# Reshaping a minibinder against a Flavobacteriales histidine phosphatase family protein

A phenylalanine presents its aromatic ring from a loop of the target, a histidine phosphatase family protein from Flavobacteriales, with acidic and basic side chains nearby. A 70-residue minibinder is modeled against this site. All structures and binding outcomes here are computed predictions, not measurements.

Target sequence: MRLKMVVVLSFHCRLFCATLPPMKRLFIVRHGKAQPQSGGSDFDRPLSPQGEADAHTLGQWTAEARQPGAPLCVSPSVRTTSTAQCLVDVWGEPSSHIQLEEQAYLASDRAWLGWINAWPDAHDTGWIVGHNPGLSELVERLTDQPIWLPTCGLAEITLHVDAWAEAFAGTGRLRGLFTPKSAMKP

Starting binder: MKYNIRFKNRKEEVIEEIKDVDADSDEEELVKLAEESLKKGLKKYGKDLRGVNIRDESGRIVAARVAKNR

Modelled complex:
Amino acid sequence: MRLKMVVVLSFHCRLFCATLPPMKRLFIVRHGKAQPQSGGSDFDRPLSPQGEADAHTLGQWTAEARQPGAPLCVSPSVRTTSTAQCLVDVWGEPSSHIQLEEQAYLASDRAWLGWINAWPDAHDTGWIVGHNPGLSELVERLTDQPIWLPTCGLAEITLHVDAWAEAFAGTGRLRGLFTPKSAMKP
Amino acid sequence: MKYNIRFKNRKEEVIEEIKDVDADSDEEELVKLAEESLKKGLKKYGKDLRGVNIRDESGRIVAARVAKNR
């Protein structure tokens, strides 16, 4: 297995620091593009074929950053669980690693932060899969950077904290945004 | 390079900002600046201080530290 570029950046900082800064790395994923609602509930809207392809690509991009067993906290809707399923399939992890948060359907930024604060510190990374506007608002809360996360977009945040319980407004540096090619307009 | 230092209370309010602080752009030095700022802030604000961050000229957070409370 190869080190991801994101891991290399964190590793570089830790290798050359006399006092290594404590850090947590948060990956925020908006679900893949879903099919339009057509008589069913919004909760049940499936991924489009493009949304599935984008989630597969995202899984490939992120496989070396994934710590198997680290939190993967996912909204229970069909589009968010299907996105997470695509990710774990590419990462080679069982579906049981998907941790459904029953109250995360259309959850606010404050709700997500509350669940993140409860994460165990055994892993230095954690993942959420959810919906806008709550996810984009969470990125802004943590990083002071107003952004709008596209479908199947990923924000990577380095949190300057020792523990997940310490995650707080303005403690995060936005390290990158992955935007799927299908969401970019010419 | 110039940086801004923000001090935040537990309600996420900015209670102080020090602007245009000269510092080395090296990440390790910016973390040290955040640590020193936190120590000074804790002397001034006590338990009301939740955290400090260091922001570059574009407004991006480049280092932060959180008060360790029970």

Each variant makes one or two swaps in the best design so far, which at first is the starting binder.

## 1. Position 50

The first variant puts tyrosine in place of Arg50, a binder strand residue that rests against target Phe168. Relative to the start, the swap sharply lowers predicted affinity and is dropped. The model cannot place the variant reliably. Arginine's flat, positively charged tip often pairs well with aromatic rings, and a rigid, neutral tyrosine may be a poor substitute.

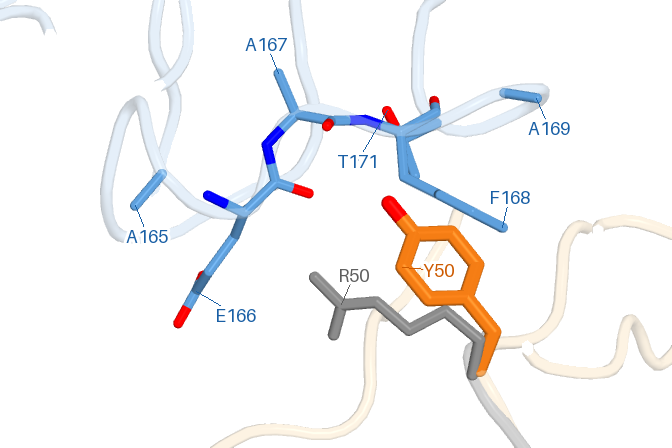
Tyrosine in place of Arg50, overlaid on the earlier pose near target Phe168 and Glu166, with the old side chain gray, the new one orange and target residues blue. In every panel, a dashed line is a polar contact in that particular model; the text goes by what most predictions agree on, which may be fewer bonds.

## 2. Positions 9 and 50

This variant has tyrosine in place of Asn9, which only grazes target Phe168, and leucine in place of Arg50, which lies against it. The resulting binder is predicted to grip far less firmly and is set aside. No dependable binding arrangement emerges, and the two swaps cannot be judged separately.

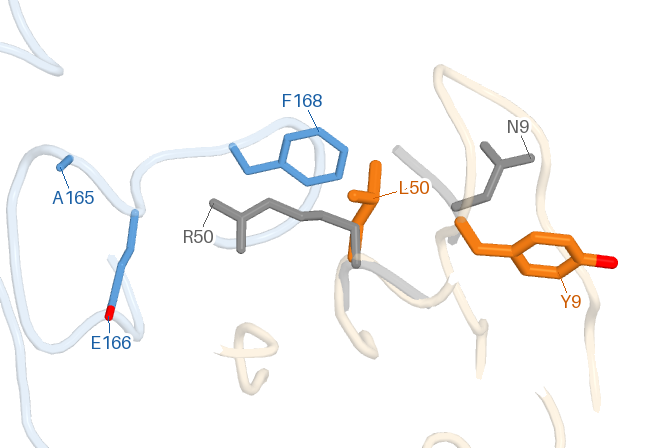
Leucine in place of Arg50 and tyrosine in place of Asn9, overlaid on the earlier pose near target Phe168 and Glu166.

## 3. Position 28

Next comes serine in place of Glu28, in the binder's first helix, which brushes target Ala18 and Thr19. For modeled binding, the swap is highly detrimental and is discarded. The binder's placement becomes uncertain, which such faint contacts do not explain.

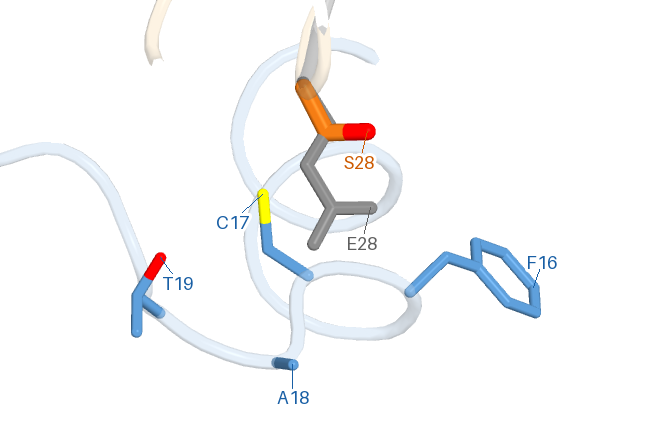
Serine in place of Glu28, overlaid on the earlier pose near target Ala18 and Thr19.

## 4. Positions 12 and 27

This variant carries aspartate in place of Glu12 and proline in place of Glu27. From a binder loop, Glu12 forms salt bridges with target Arg110 and Arg141 and leans on target Phe168 and Ala169. Helical Glu27 just skims target Met23.

Together the swaps produce a large loss in predicted binding, and neither is kept. The complex has no trustworthy geometry. Aspartate may be too short to reach the arginines, or proline may disturb the helix.

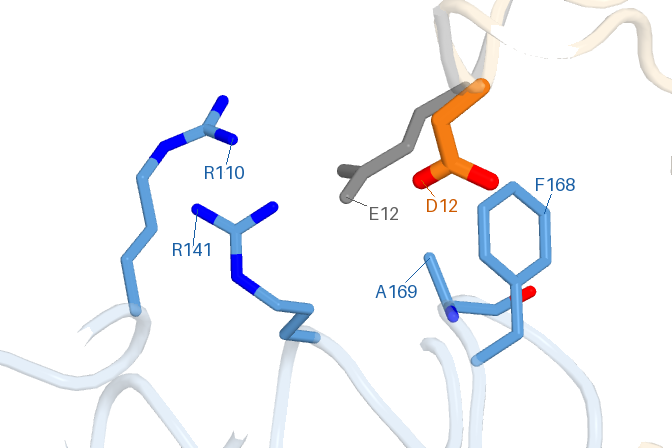
Aspartate in place of Glu12, overlaid on the earlier pose near target Arg110, Arg141, Phe168 and Ala169.

## 5. Position 50

Alanine in place of Arg50 trims the side chain lying on target Phe168 to a methyl group. Computed affinity is greatly diminished, so arginine stays. Again the model finds no reliable fit. With aromatic, aliphatic and small replacements all faring badly, the position probably needs arginine's combination of reach and charge.

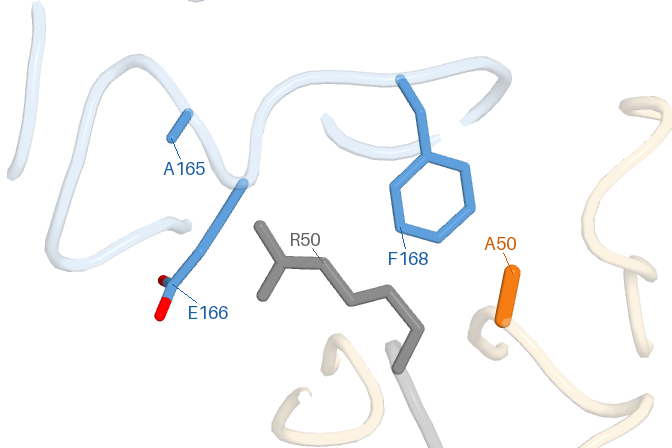
Alanine in place of Arg50, near target Ala165, Glu166 and Phe168.

## 6. Position 64

Here the swap is valine in place of Ala64, a residue of the binder's fourth strand that sits against target His160 and Thr171. It is predicted to weaken binding greatly and is not kept. The docking becomes uncertain, perhaps because valine's two extra methyl groups hold the surfaces apart.

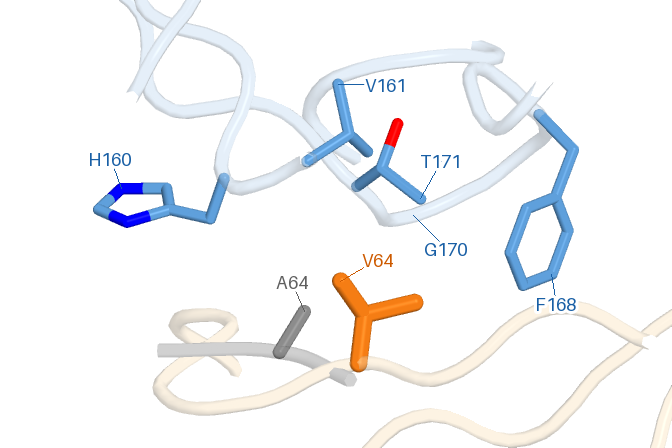
Valine in place of Ala64, near target His160 and Thr171.

## 7. Position 64

Isoleucine in place of Ala64 offers a longer side chain to the same target residues, His160 and Thr171. Against the starting baseline, it lowers predicted affinity steeply, and alanine remains. This variant also lacks a dependable placement. Both replacements branch close to the backbone, suggesting that the spot has little room for such bulk.

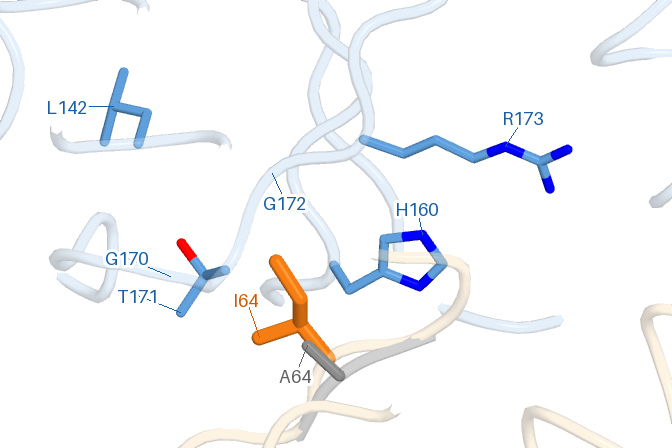
Isoleucine in place of Ala64, overlaid on the earlier pose near target His160, Thr171 and Gly172.

## 8. Position 60

This variant has glutamine in place of Arg60, a binder loop residue that lies against target Gln145. It is predicted to grip much more firmly and becomes the best design so far.

The new glutamine hardly meets target Gln145, and the gains appear elsewhere. Binder Glu27 now forms salt bridges with target Arg173 and Arg175, and binder Val62 settles against target Arg173. Removing a positive charge may let the binder draw closer to this basic strand.

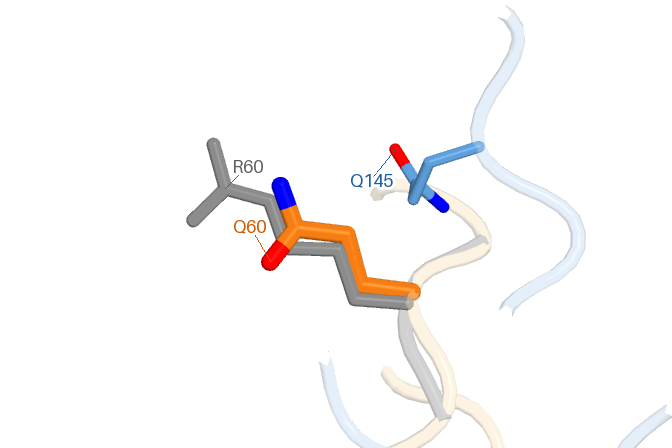
Glutamine in place of Arg60, beside target Gln145.

## 9. Position 53

Aspartate in place of Asn53 alters a binder strand residue that hydrogen-bonds to the backbone of target Gly170. The swap is strongly detrimental to predicted binding and is dropped. No reliable complex is modeled. Asparagine's amide can donate a hydrogen bond and aspartate's carboxylate cannot, so the backbone link is probably lost. The new charge may also repel target Asp144.

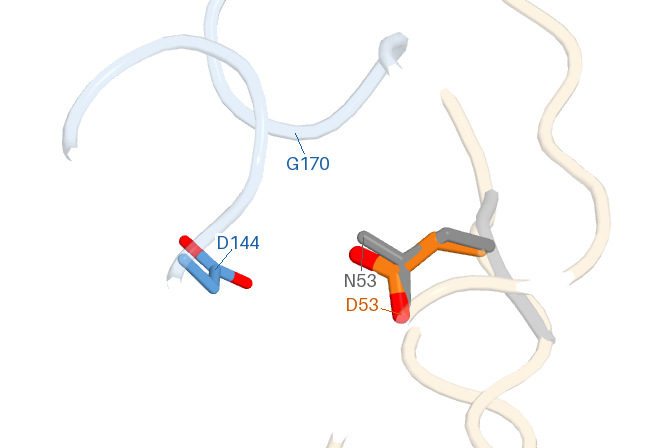
Aspartate in place of Asn53, overlaid on the earlier pose near target Asp144 and Gly170.

## 10. Positions 35 and 55

Two swaps come together: lysine in place of Glu35, a helix residue with no lasting target contact, and lysine in place of Arg55, which forms a salt bridge with target Asp144. They produce a gain in predicted binding, and both are carried forward.

Binder Lys55 keeps the salt bridge and also nestles against target Asp144, while binder Lys8 loses its own bridge to that residue. Binder Lys35 makes no lasting contact. A closer fit at position 55 or the more positive overall charge could be responsible, so neither swap can take the credit alone.

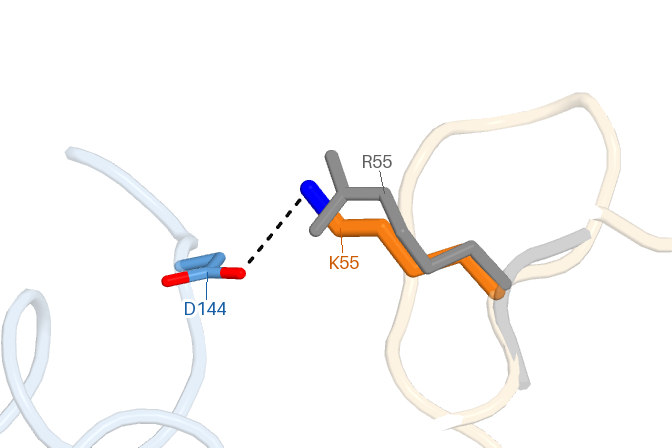
Lysine in place of Arg55, beside target Asp144.

## 11. Position 12

Phenylalanine in place of Glu12 replaces the acid that bridges target Arg110 and Arg141 and touches target Phe168 and Ala169. Predicted affinity is much diminished versus the best design so far, and glutamate stays. The binder can no longer be placed with confidence. A neutral ring cannot form salt bridges, and any added packing apparently fails to compensate.

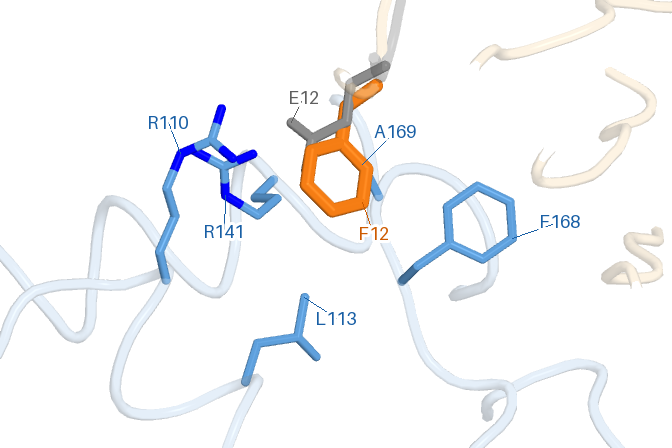
Phenylalanine in place of Glu12, near target Arg110, Arg141 and Phe168.

## 12. Position 63

This variant puts arginine in place of Ala63, a binder strand residue in only light contact with target His160. The swap is predicted to weaken binding and is not kept.

The arginine hydrogen-bonds to target His160 and lies against it, and binder Gln60 gains contact with target Arg173. However, binder Ala64 loses its backbone hydrogen bond to target His160. Salt bridges also disappear between binder Glu27 and target Arg175, and between binder Arg65 and target Asp162. The new contacts seem to cost more than they bring.

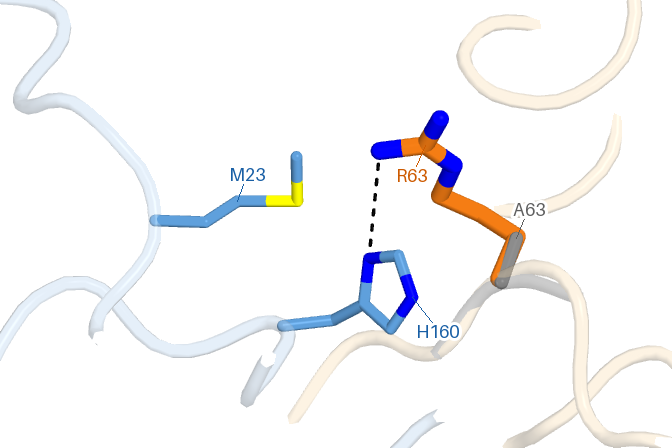
Arginine in place of Ala63, near target His160 and Met23.

## 13. Positions 27 and 68

Here glutamine in place of Glu27 accompanies leucine in place of Lys68. Glu27 forms salt bridges with target Arg173 and Arg175, and Lys68, in a binder loop, does the same with target Asp162 and Glu166. Compared with the best design so far, the pair lowers predicted affinity substantially and is discarded.

The glutamine holds no steady contact, and the leucine only brushes target Glu166. Binder Ile61 gains a backbone hydrogen bond to target His160, but binder Ala64 loses one, and binder Val62 and Val66 lose packing. Removing both charges probably loosens the interface, though each swap's share is unknown.

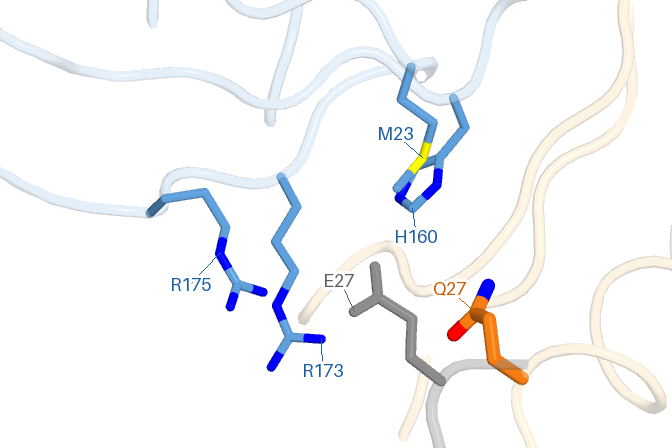
Glutamine in place of Glu27, near target Arg173 and Arg175.

## 14. Position 8

The next swap is phenylalanine in place of Lys8, in the binder's first strand, which by now only grazes target Asp144, Ala169 and Gly170. The variant is expected to grip more firmly and becomes the best design so far.

The new ring rests on target Phe168. Binder Val66 shifts from target Thr171 to target Val161 and Glu166, and binder Arg65 trades its salt bridge with target Asp162 for a hydrogen bond to the backbone of target His160. The likely benefit is that an underused lysine gives way to a ring that covers hydrophobic surface.

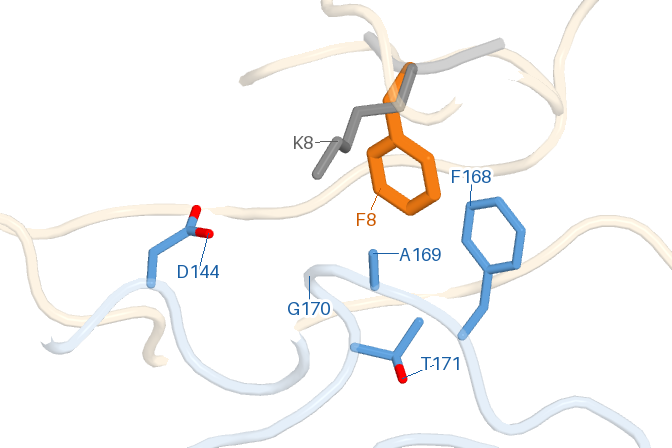
Phenylalanine in place of Lys8, near target Phe168, Ala169 and Gly170.

## 15. Position 28

Aspartate in place of Glu28 shortens a side chain that now skims target Leu20. The swap is detrimental to modeled binding, so glutamate remains. Aspartate makes the same faint contact, leaving the loss unexplained at the interface. Both aspartate and serine favor helices less than glutamate does, so the cause may lie within the binder.

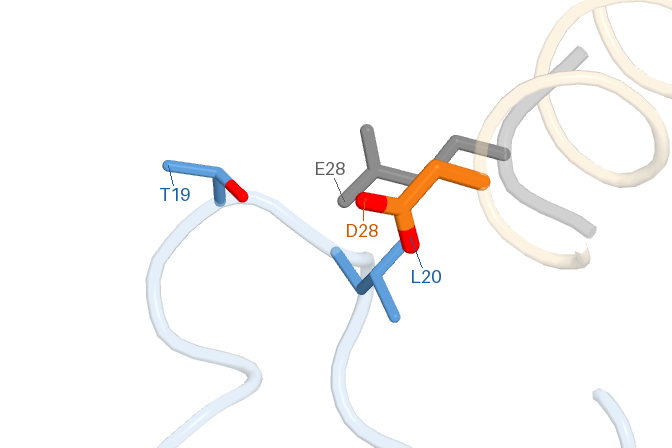
Aspartate in place of Glu28, near target Thr19 and Leu20.

## 16. Positions 12 and 27

Aspartate in place of Glu12 and proline in place of Glu27 return in a changed background. Glu12 still bridges target Arg110 and Arg141 beside target Phe168 and Ala169, while Glu27 now bridges target Arg173 and Arg175. Introduced into the best design so far, the pair produces a large loss in predicted binding and is dropped.

The aspartate retains only its contact with target Ala169, and the proline has no lasting partner. Binder Val62 loses its packing and backbone hydrogen bond with target Arg173, and binder Lys55 its packing on target Asp144. Binder Ile61 gains a backbone hydrogen bond to target His160, and binder Val66 meets target Phe168. These gains apparently cannot offset the salt bridges lost at both positions.

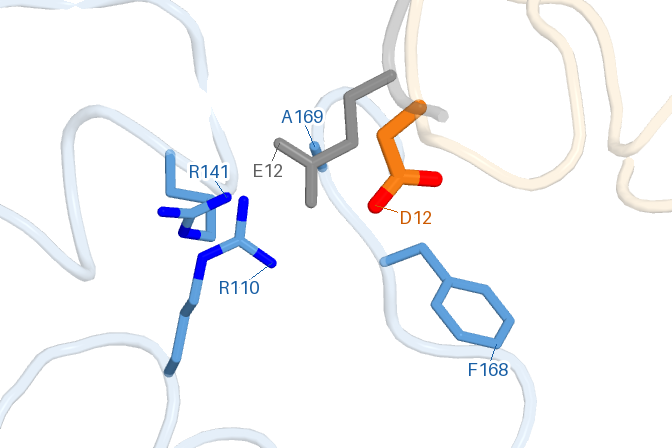
Aspartate in place of Glu12, near target Arg110, Arg141 and Ala169.

## The resulting design

The best design overall is variant 14, which differs from the start by Phe8, Lys35, Lys55 and Gln60. It is predicted to bind far more strongly than the starting binder, with a confidently modeled interface.

Final binder: MKYNIRFFNRKEEVIEEIKDVDADSDEEELVKLAKESLKKGLKKYGKDLRGVNIKDESGQIVAARVAKNR

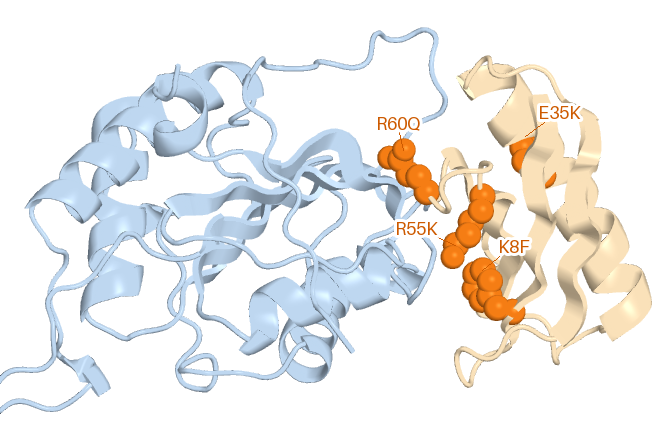
The whole final complex, with the target pale blue, the binder pale orange and side chains that differ from the start as orange spheres.

## What this target wants from a binder

The predictions favor surrounding target Phe168 with an aromatic ring at binder position 8 and arginine at 50. They also favor matched charges around the site. Binder Glu12 reaches target Arg110 and Arg141, binder Glu27 meets target Arg173 and Arg175, and binder Lys68 pairs with target Asp162 and Glu166, although positions 27 and 68 were only changed alongside other swaps. Binder Arg6 and Lys55 supply positive charge to target Asp144.

Close to the target's backbone, the models prefer a compact fit. Binder Asn53 offers an amide to target Gly170, and neutral Gln60 hydrogen-bonds to target Leu174. Binder Ile61 packs near target Gly170 and Gly172, while binder Val62 and Ala64 make backbone hydrogen bonds to target Arg173 and His160.

The predictions argue against branched bulk at binder position 64, arginine at 60 or 63, an acid at 53, and shortening or neutralizing the side chains that form the glutamate salt bridges. They also favor keeping binder Glu28, even though it has so little contact with the target.